Scientist: The target is a bacterial fimbrial biogenesis chaperone, possibly just one domain of it: MFFRPENLKGSVEDSASGLQWKLVKDGIETALEVRNPSAFHVSFSRVALVLDGKEIESENRPMVAPGKTERFVLNGLPVTPGVKAEVRFKTIDDYGGAVSHAVAL
The starting binder is a nanobody, numbered sequentially along its chain: QVQLQESGGGLVQPGGSLRLSCAASGSISRIDAAGWYRQAPGKQREPVAISGVLGLTAYAEPVKGRFTISRDNAQNKVYLQMNSLKPEDTAVYYCWLKLYGRPPRSWGQGTQVTVSS

Predicted starting complex, target first:
């Protein structure tokens, strides 16, 4: 039996691909912010920023609720405008499995 | 288990200089980043300087051009050179370190800096 509405993007994987990432200023440091525009909660087993080939793993991994924004603490990244970066993250799917993603910023 | 100890604080006249040191002891891995915060009486703790990943640095606006952060990773030390000190620089100064493989960052116990005529 299928209960998913036709107009709802229907899975955690779709929700993960729709996440909106940006670097934000936190005093003289940089934090990583995510907005979840989907109708689903998104849970993370890992979040990291890749900058100039170096991976900076976040200190925390809050779940992000539908329509909400959360911040990941990177510790030790100064405010650096205009640098090329990538977010690598793992989400926890409905079956407890980890799914890897990468998004250019 | 890492312990941080600040030193080099004290009483200084306006326009003077101090060099703060932060020494790390215990089980020390590679230092990925280091920095300084300060807290004046009755105020929130605020950032001062960071020597971060990729050799990048940043300074709080009130101290730009007057303070310089540096690191000696071989000796596990972090320094803050403070020049042209002003009464508003009076605070307890805290160092912190971020070690490879050890989130969250480690903090020192602080050293008092007093700038007064």
């Amino acid at each position: 039996m299928f209960f998913r509405p036709e107009n709802l993007k229907g899975s955690v994987e779709d929700s993960a691909s729709g996440l909106q990432w940006k670097l934000v200023k936190d005093g003289i440091e940089t934090a990583l912010e995510v907005r979840n525009p989907s109708a689903f909660h998104v849970s993370f087993s890992r979040v990291a920023l890749v900058l100039d080939g170096k991976e900076i793993e976040s200190e925390n991994r809050p779940m992000v609720a539908p329509g909400k924004t959360e911040r990941f603490v990177l510790n030790g990244l100064p405010v650096t405008p205009g640098v090329k970066a990538e977010v690598r993250f793992k989400t926890i799917d409905d079956y407890g499995g980890a799914v890897s993603h990468a998004v250019a910023l | 288990q890492v312990q941080l100890q600040e030193s080099g604080g004290g009483l200084v006249q306006p326009g003077g200089s101090l060099r703060l040191s932060c020494a790390a002891s215990g089980s020390i891995s590679r230092i990925d980043a280091a920095g300084w915060y300060r807290q004046a009486p009755g105020k929130q703790r605020e950032p001062v300087a960071i020597s971060g990943v990729l050799g990048l640095t940043a300074y709080a606006e009130p101290v730009k051009g007057r303070f310089t952060i540096s690191r000696d990773n071989a000796q596990n030390k972090v320094y803050l050179q403070m020049n042209s000190l002003k009464p508003e620089d009076t605070a307890v100064y805290y160092c912190w370190l971020k070690l490879y493989g050890r989130p969250p960052r480690s903090w020192g116990q602080g050293t008092q800096v007093t700038v007064s005529s």
How does it sit?

Colleague: The structures are modeled, so every binding effect is a prediction rather than a measurement. The binder's CDR2 covers the target's loop around G76 and P78 and reaches L51 and I56 on its strands. CDR3 meets the target's N75, E29 and E59, while framework P47 rests on target I28. Each step is compared with the best design so far, the reference.

Scientist: Does the binder attach better with L to R at position 56 and P to V at 103?

Colleague: No, it is predicted to attach about as before, so the reference stays. In CDR2, arginine keeps leucine's contact with target T80 but gives up P78. In CDR3, valine rests against target E59 as proline does, and binder P104 joins it.

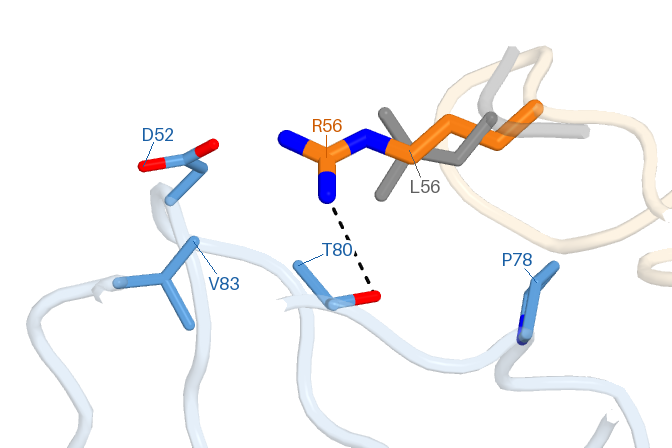
L to R at binder position 56 near target D52, P78 and T80, with the old side chain gray, the new one orange and the target blue. Dashes in these pictures mark polar contacts in a single prediction; only those that persist from model to model count as bonds in the text.

Scientist: Is K to L at 98 with P to S at 104 a downgrade?

Colleague: No, a predicted upgrade, and the new reference. Both are in CDR3. Leucine lies against target N75 as lysine does, perhaps sparing the cost of burying a charge. Serine settles onto target E59, which proline only grazes, and binder P103 reaches target E57. Either replacement could be responsible.

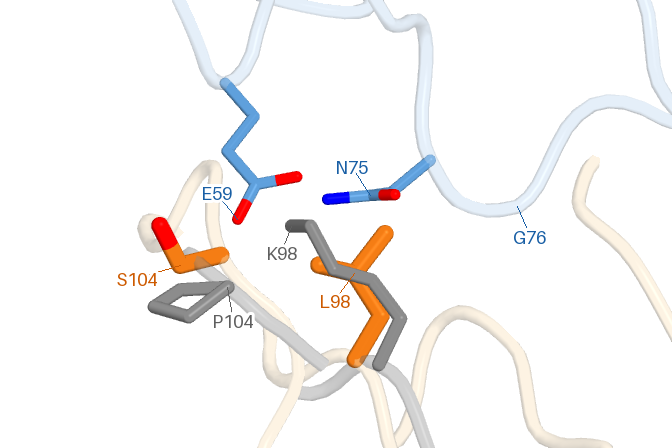
K to L at 98 and P to S at 104, near target E59, N75 and G76.

Scientist: What do V to I at 53 and L to R at 56 do to affinity?

Colleague: They reduce predicted affinity. In CDR2, isoleucine keeps target I56 and the backbone hydrogen bond to G76, but loses valine's packing against K54, G76 and L77. Arginine trades target T80 for a salt bridge with D52, while binder D32 loses its bridge to target K54. The new charge pair apparently cannot make up for the losses.

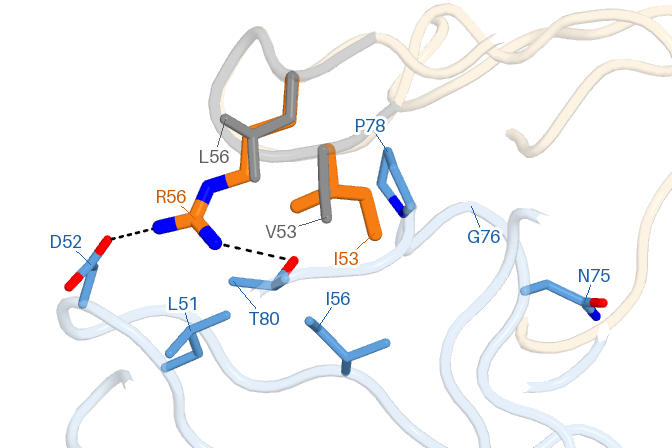
V to I at 53 and L to R at 56, near target D52, I56, G76 and P78.

Scientist: Does it attach better with A to V at 33 and G to S at 52?

Colleague: No, far less well in the prediction, with no reliable pose. The binder's A33, in CDR1, sits against target G76, and its G52, in CDR2, skims G76 and P78. Larger side chains may not fit so close to that loop.

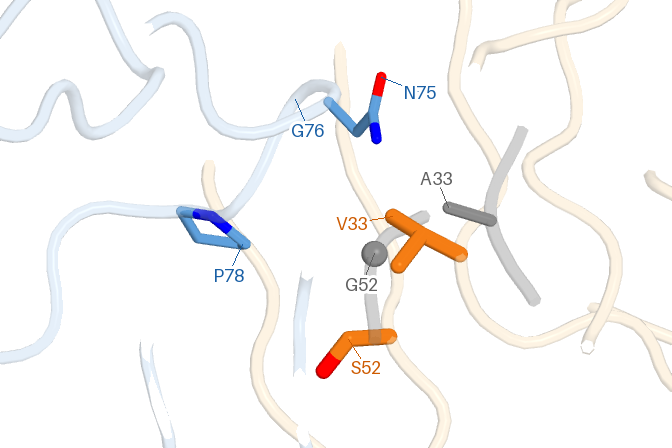
A to V at 33 and G to S at 52, near target N75, G76 and P78.

Scientist: Is V to I at 53 with R to K at 105 a downgrade?

Colleague: No, a computed upgrade, and both carry forward. Isoleucine now packs against target I56, G76 and L77 and keeps the backbone bond, though target K54 loses both this position and binder D32. In CDR3, lysine preserves arginine's salt bridge to target E29 and hydrogen bond to N75. The contacts don't explain the gain, but isoleucine's different fate here casts suspicion on its earlier partner, R56.

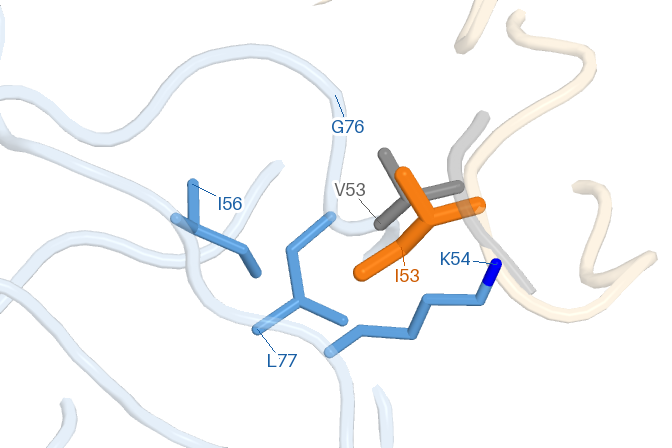
V to I at 53, near target K54, I56, G76 and L77.

Scientist: On this reference, what do L to R at 56 and P to V at 103 do to affinity?

Colleague: They reduce it in the model. Arginine again loses target P78, and valine moves from target E57 to E59 and N75. Binder D32 and W96 gain contacts, but binder S104 and K105 lose their hydrogen bonds to target E59 and N75. A previously neutral pair may cost more once its neighbors change.

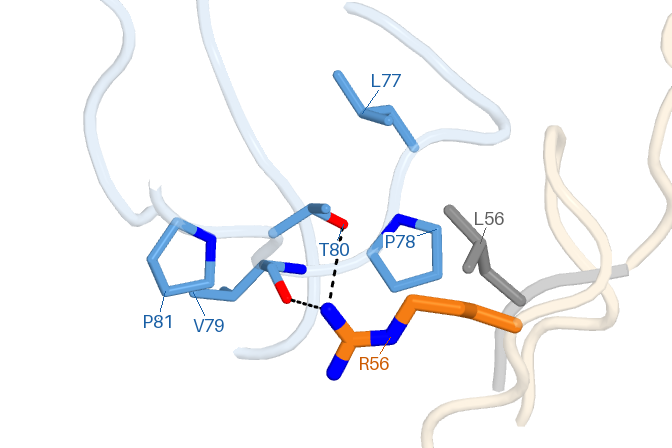
L to R at 56, near target L77, P78 and T80.

Scientist: Does it attach better with L to V at 54 and K to Y at 105?

Colleague: No, it is expected to attach far less well, and no convincing pose emerges. Valine has less reach than the CDR2 leucine, which touches target L51, D52 and K54. Tyrosine cannot replace lysine's salt bridge to target E29. Either loss might matter.

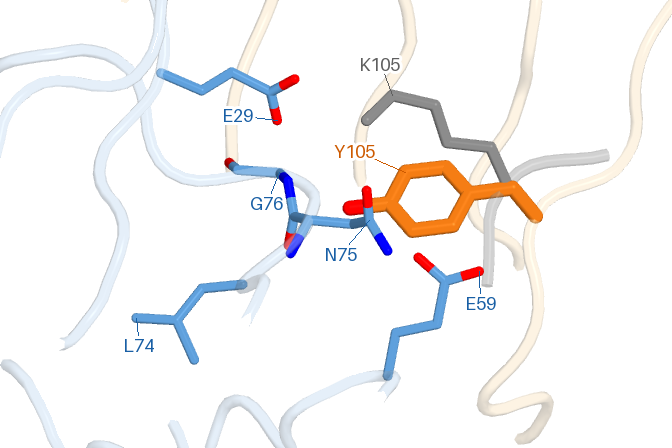
K to Y at 105, overlaid on the reference pose near target E29 and N75.

Scientist: Is R to S at 102 with P to V at 103 a downgrade?

Colleague: No, a predicted upgrade, which becomes the reference. Neither residue at 102, in CDR3, holds a lasting target contact. Valine keeps proline's contact with target E57 and backbone hydrogen bond to N75, and adds packing against E59. That may help, though the serine could act indirectly.

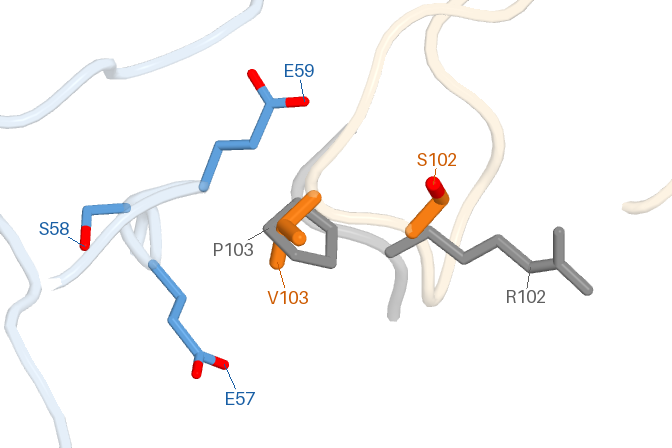
R to S at 102 and P to V at 103, near target E57, S58 and E59.

Scientist: What do A to G at 33 and S to I at 104 do to affinity?

Colleague: They sharply reduce predicted affinity. Glycine lacks the methyl group that meets target G76, and isoleucine loses serine's packing and hydrogen bond with target E59. Binder W96 and G101 find new contacts, but binder I53, L98 and V103 each lose some, suggesting the disturbance spreads.

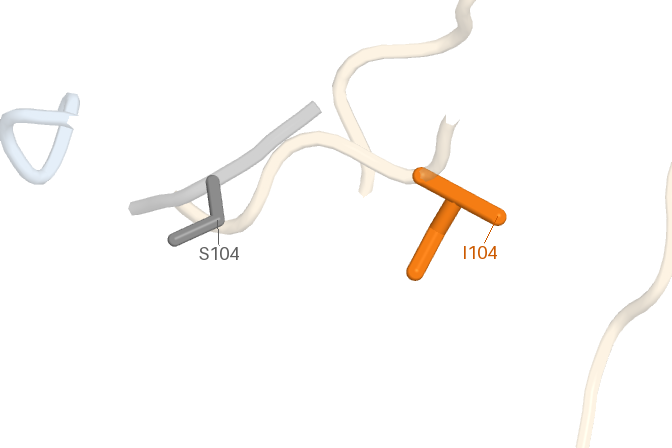
S to I at 104, with the old binder overlaid on the new pose and no target residue close enough to draw.

Scientist: Does it attach better with A to Y at 33 and L to F at 56?

Colleague: No, far less well by prediction, with no dependable pose. Tyrosine probably overfills alanine's space against target G76. Whether phenylalanine could take leucine's place on target P78 and T80 stays unresolved.

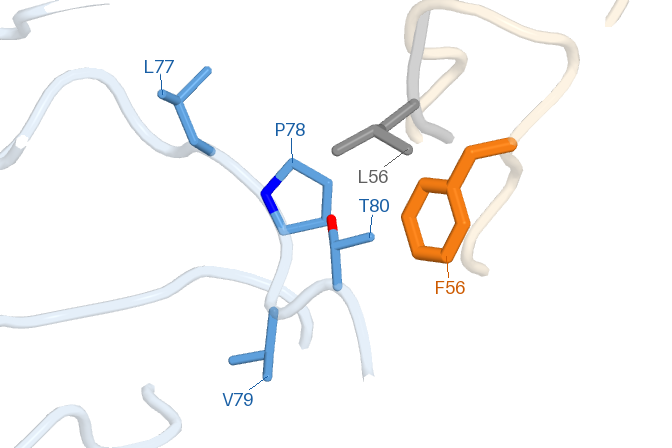
L to F at 56, near target L77, P78 and T80.

Scientist: Is G to E at 52 with T to G at 57 a downgrade?

Colleague: Yes, a large predicted downgrade, without a trustworthy pose. Both original CDR2 residues only brush target P78, with glycine also near G76. Glutamate may force bulk and charge into a tight gap, and a new glycine could loosen CDR2.

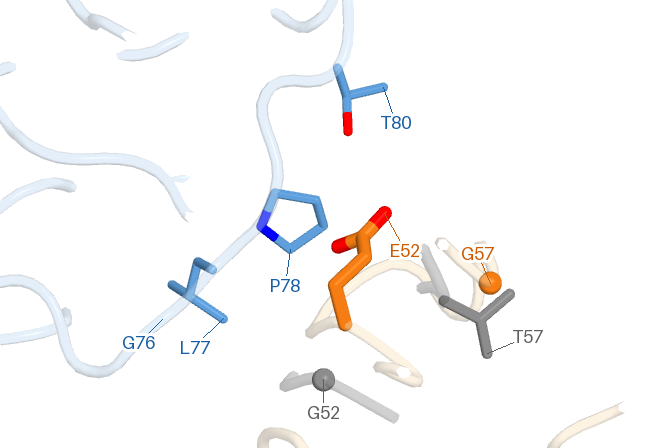
G to E at 52 and T to G at 57, near target G76, L77 and P78.

Scientist: What do L to M at 54 and T to E at 57 do to affinity?

Colleague: They leave computed affinity about the same, and neither is kept. Methionine, also long and nonpolar, retains target L51 and K54 but drops D52. Glutamate, like threonine, hardly meets target P78.

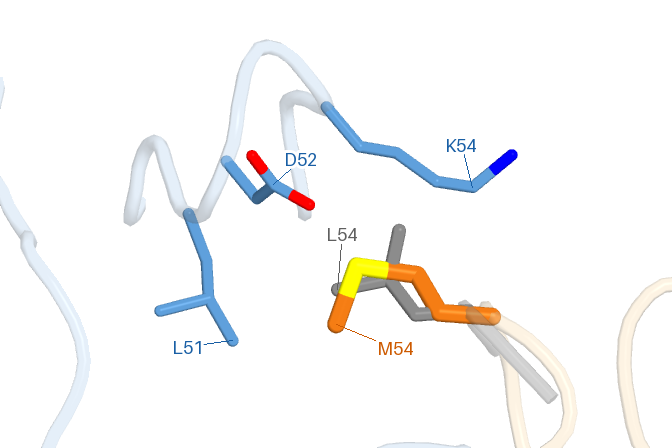
L to M at 54, near target L51, D52 and K54.

Scientist: Does it attach better with L to Y at 98 and K to P at 105?

Colleague: No, far less well in the model, and the binder shifts. Tyrosine reaches target I56 and hydrogen bonds to N75's backbone, but proline loses lysine's bonds to target E29 and N75. Binder Y37 picks up E29, yet binder A33 and the backbone bond from I53 leave target G76. The new contacts seem a poor exchange.

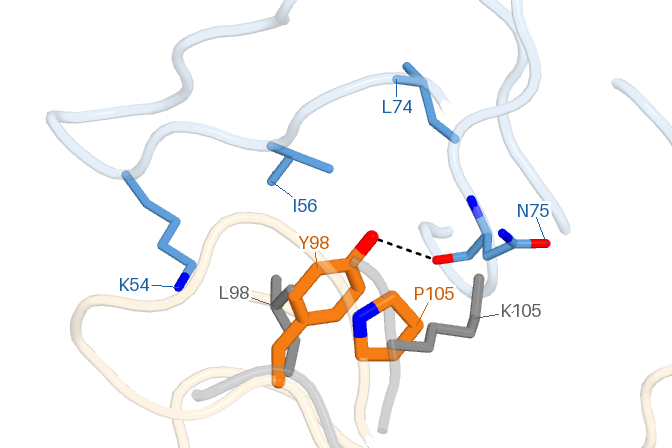
L to Y at 98 and K to P at 105 near target I56 and N75, with the old binder overlaid on the new pose.

Scientist: Is L to S at 54 with S to L at 104 a downgrade?

Colleague: Yes, a large one by prediction. Small, polar serine gives up target L51 and K54, and leucine at 104 loses target E59. The pose moves, and binder A33 and I53 come off target G76. Lost nonpolar packing at 54 is a plausible cause, but is not tested alone.

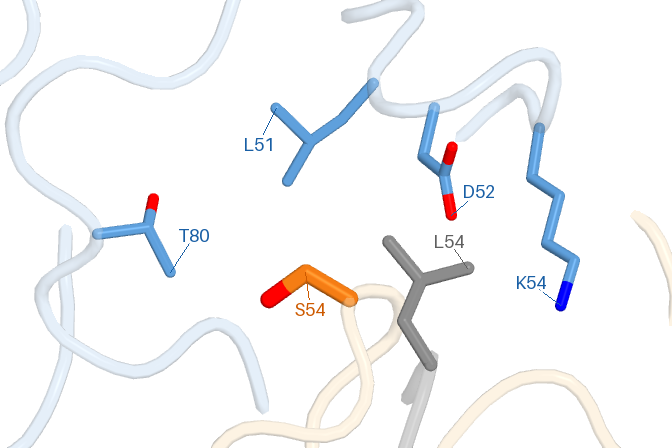
L to S at 54, near target L51, D52, K54 and T80.

Scientist: What do Y to E at 59 and S to Y at 104 do to affinity?

Colleague: They leave predicted affinity essentially alone, so the reference stands. Binder position 59, after the CDR2 turn, only grazes target I28 either way. Tyrosine at 104 lies against target E59 without serine's hydrogen bond, so that bond looks dispensable and bulk tolerable.

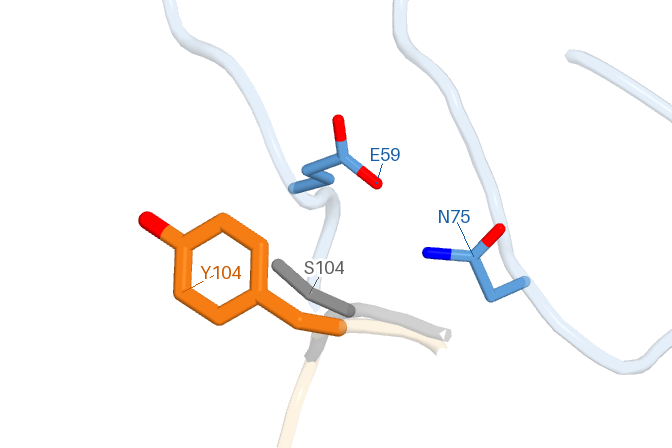
S to Y at 104, near target E59 and N75.

Scientist: Does it attach better with G to W at 52 and K to Y at 105?

Colleague: No, it is predicted to attach far less well, with no credible pose. Tryptophan probably crowds target G76 and P78, and tyrosine again removes the charge facing target E29.

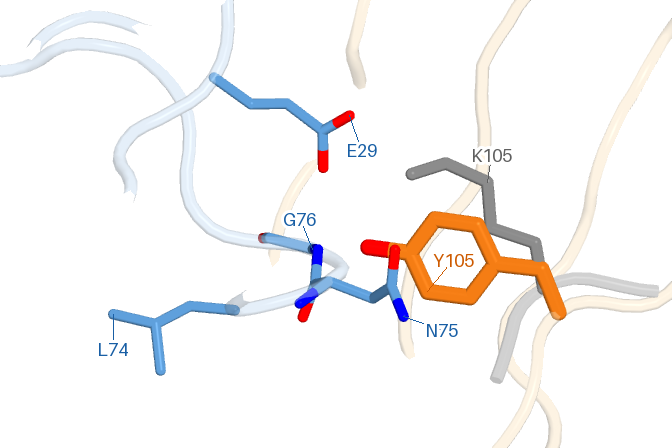
K to Y at 105, overlaid on the reference pose near target E29, N75 and G76.

Scientist: Is I to S at 50 with I to N at 53 a downgrade?

Colleague: Yes, a large computed downgrade, and the pose becomes uncertain. In CDR2, I50 spans target I28, E29, G76 and P78, while I53 covers target I56, G76 and L77. Polar replacements probably suit this largely nonpolar surface poorly.

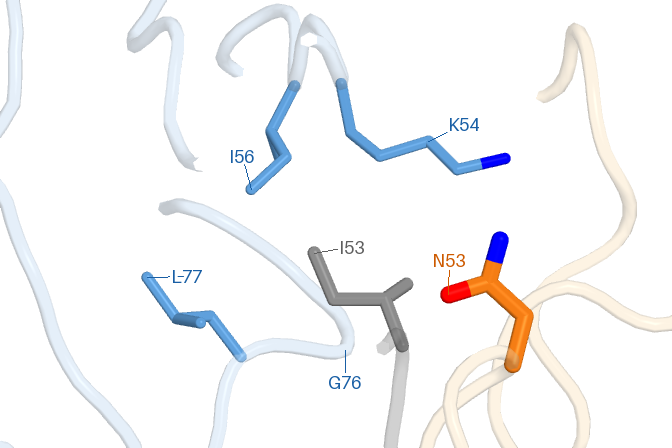
I to N at 53, overlaid on the reference pose near target I56, G76 and L77.

Scientist: Which design comes out best overall?

Colleague: The one carrying I53, L98, S102, V103, S104 and K105. It is predicted to bind far better than the start, with a confidently modeled interface: QVQLQESGGGLVQPGGSLRLSCAASGSISRIDAAGWYRQAPGKQREPVAISGILGLTAYAEPVKGRFTISRDNAQNKVYLQMNSLKPEDTAVYYCWLLLYGSVSKSWGQGTQVTVSS

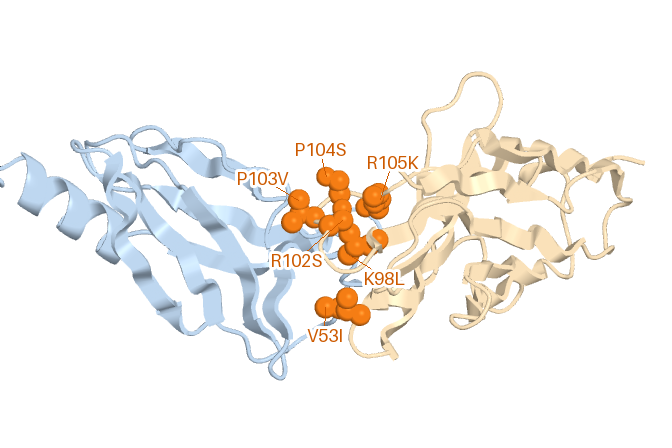
The final complex, with the target pale blue, the binder pale orange and the changed side chains as orange spheres.

Scientist: What does this target want from a binder?

Colleague: The predictions favor nonpolar side chains at binder positions 50, 53, 54 and 56, covering the target's G76 to P78 loop and nearby I28, L51 and I56, with a backbone hydrogen bond from 53 to G76. Methionine can serve at 54. Beside that loop, they favor keeping the binder's small A33 and G52.

In CDR3, they favor leucine at 98 against target N75, valine at 103 against target E57 and E59, a residue at 104 that stays on E59, such as serine or tyrosine, and a positive charge at 105 facing target E29. Binder positions 57 and 59 look more permissive.

Because the replacements come in pairs, individual blame remains an inference. Still, the predictions argue against resizing 33 or 52, making 50, 53 or 54 polar, putting arginine at 56, or removing the charge at 105.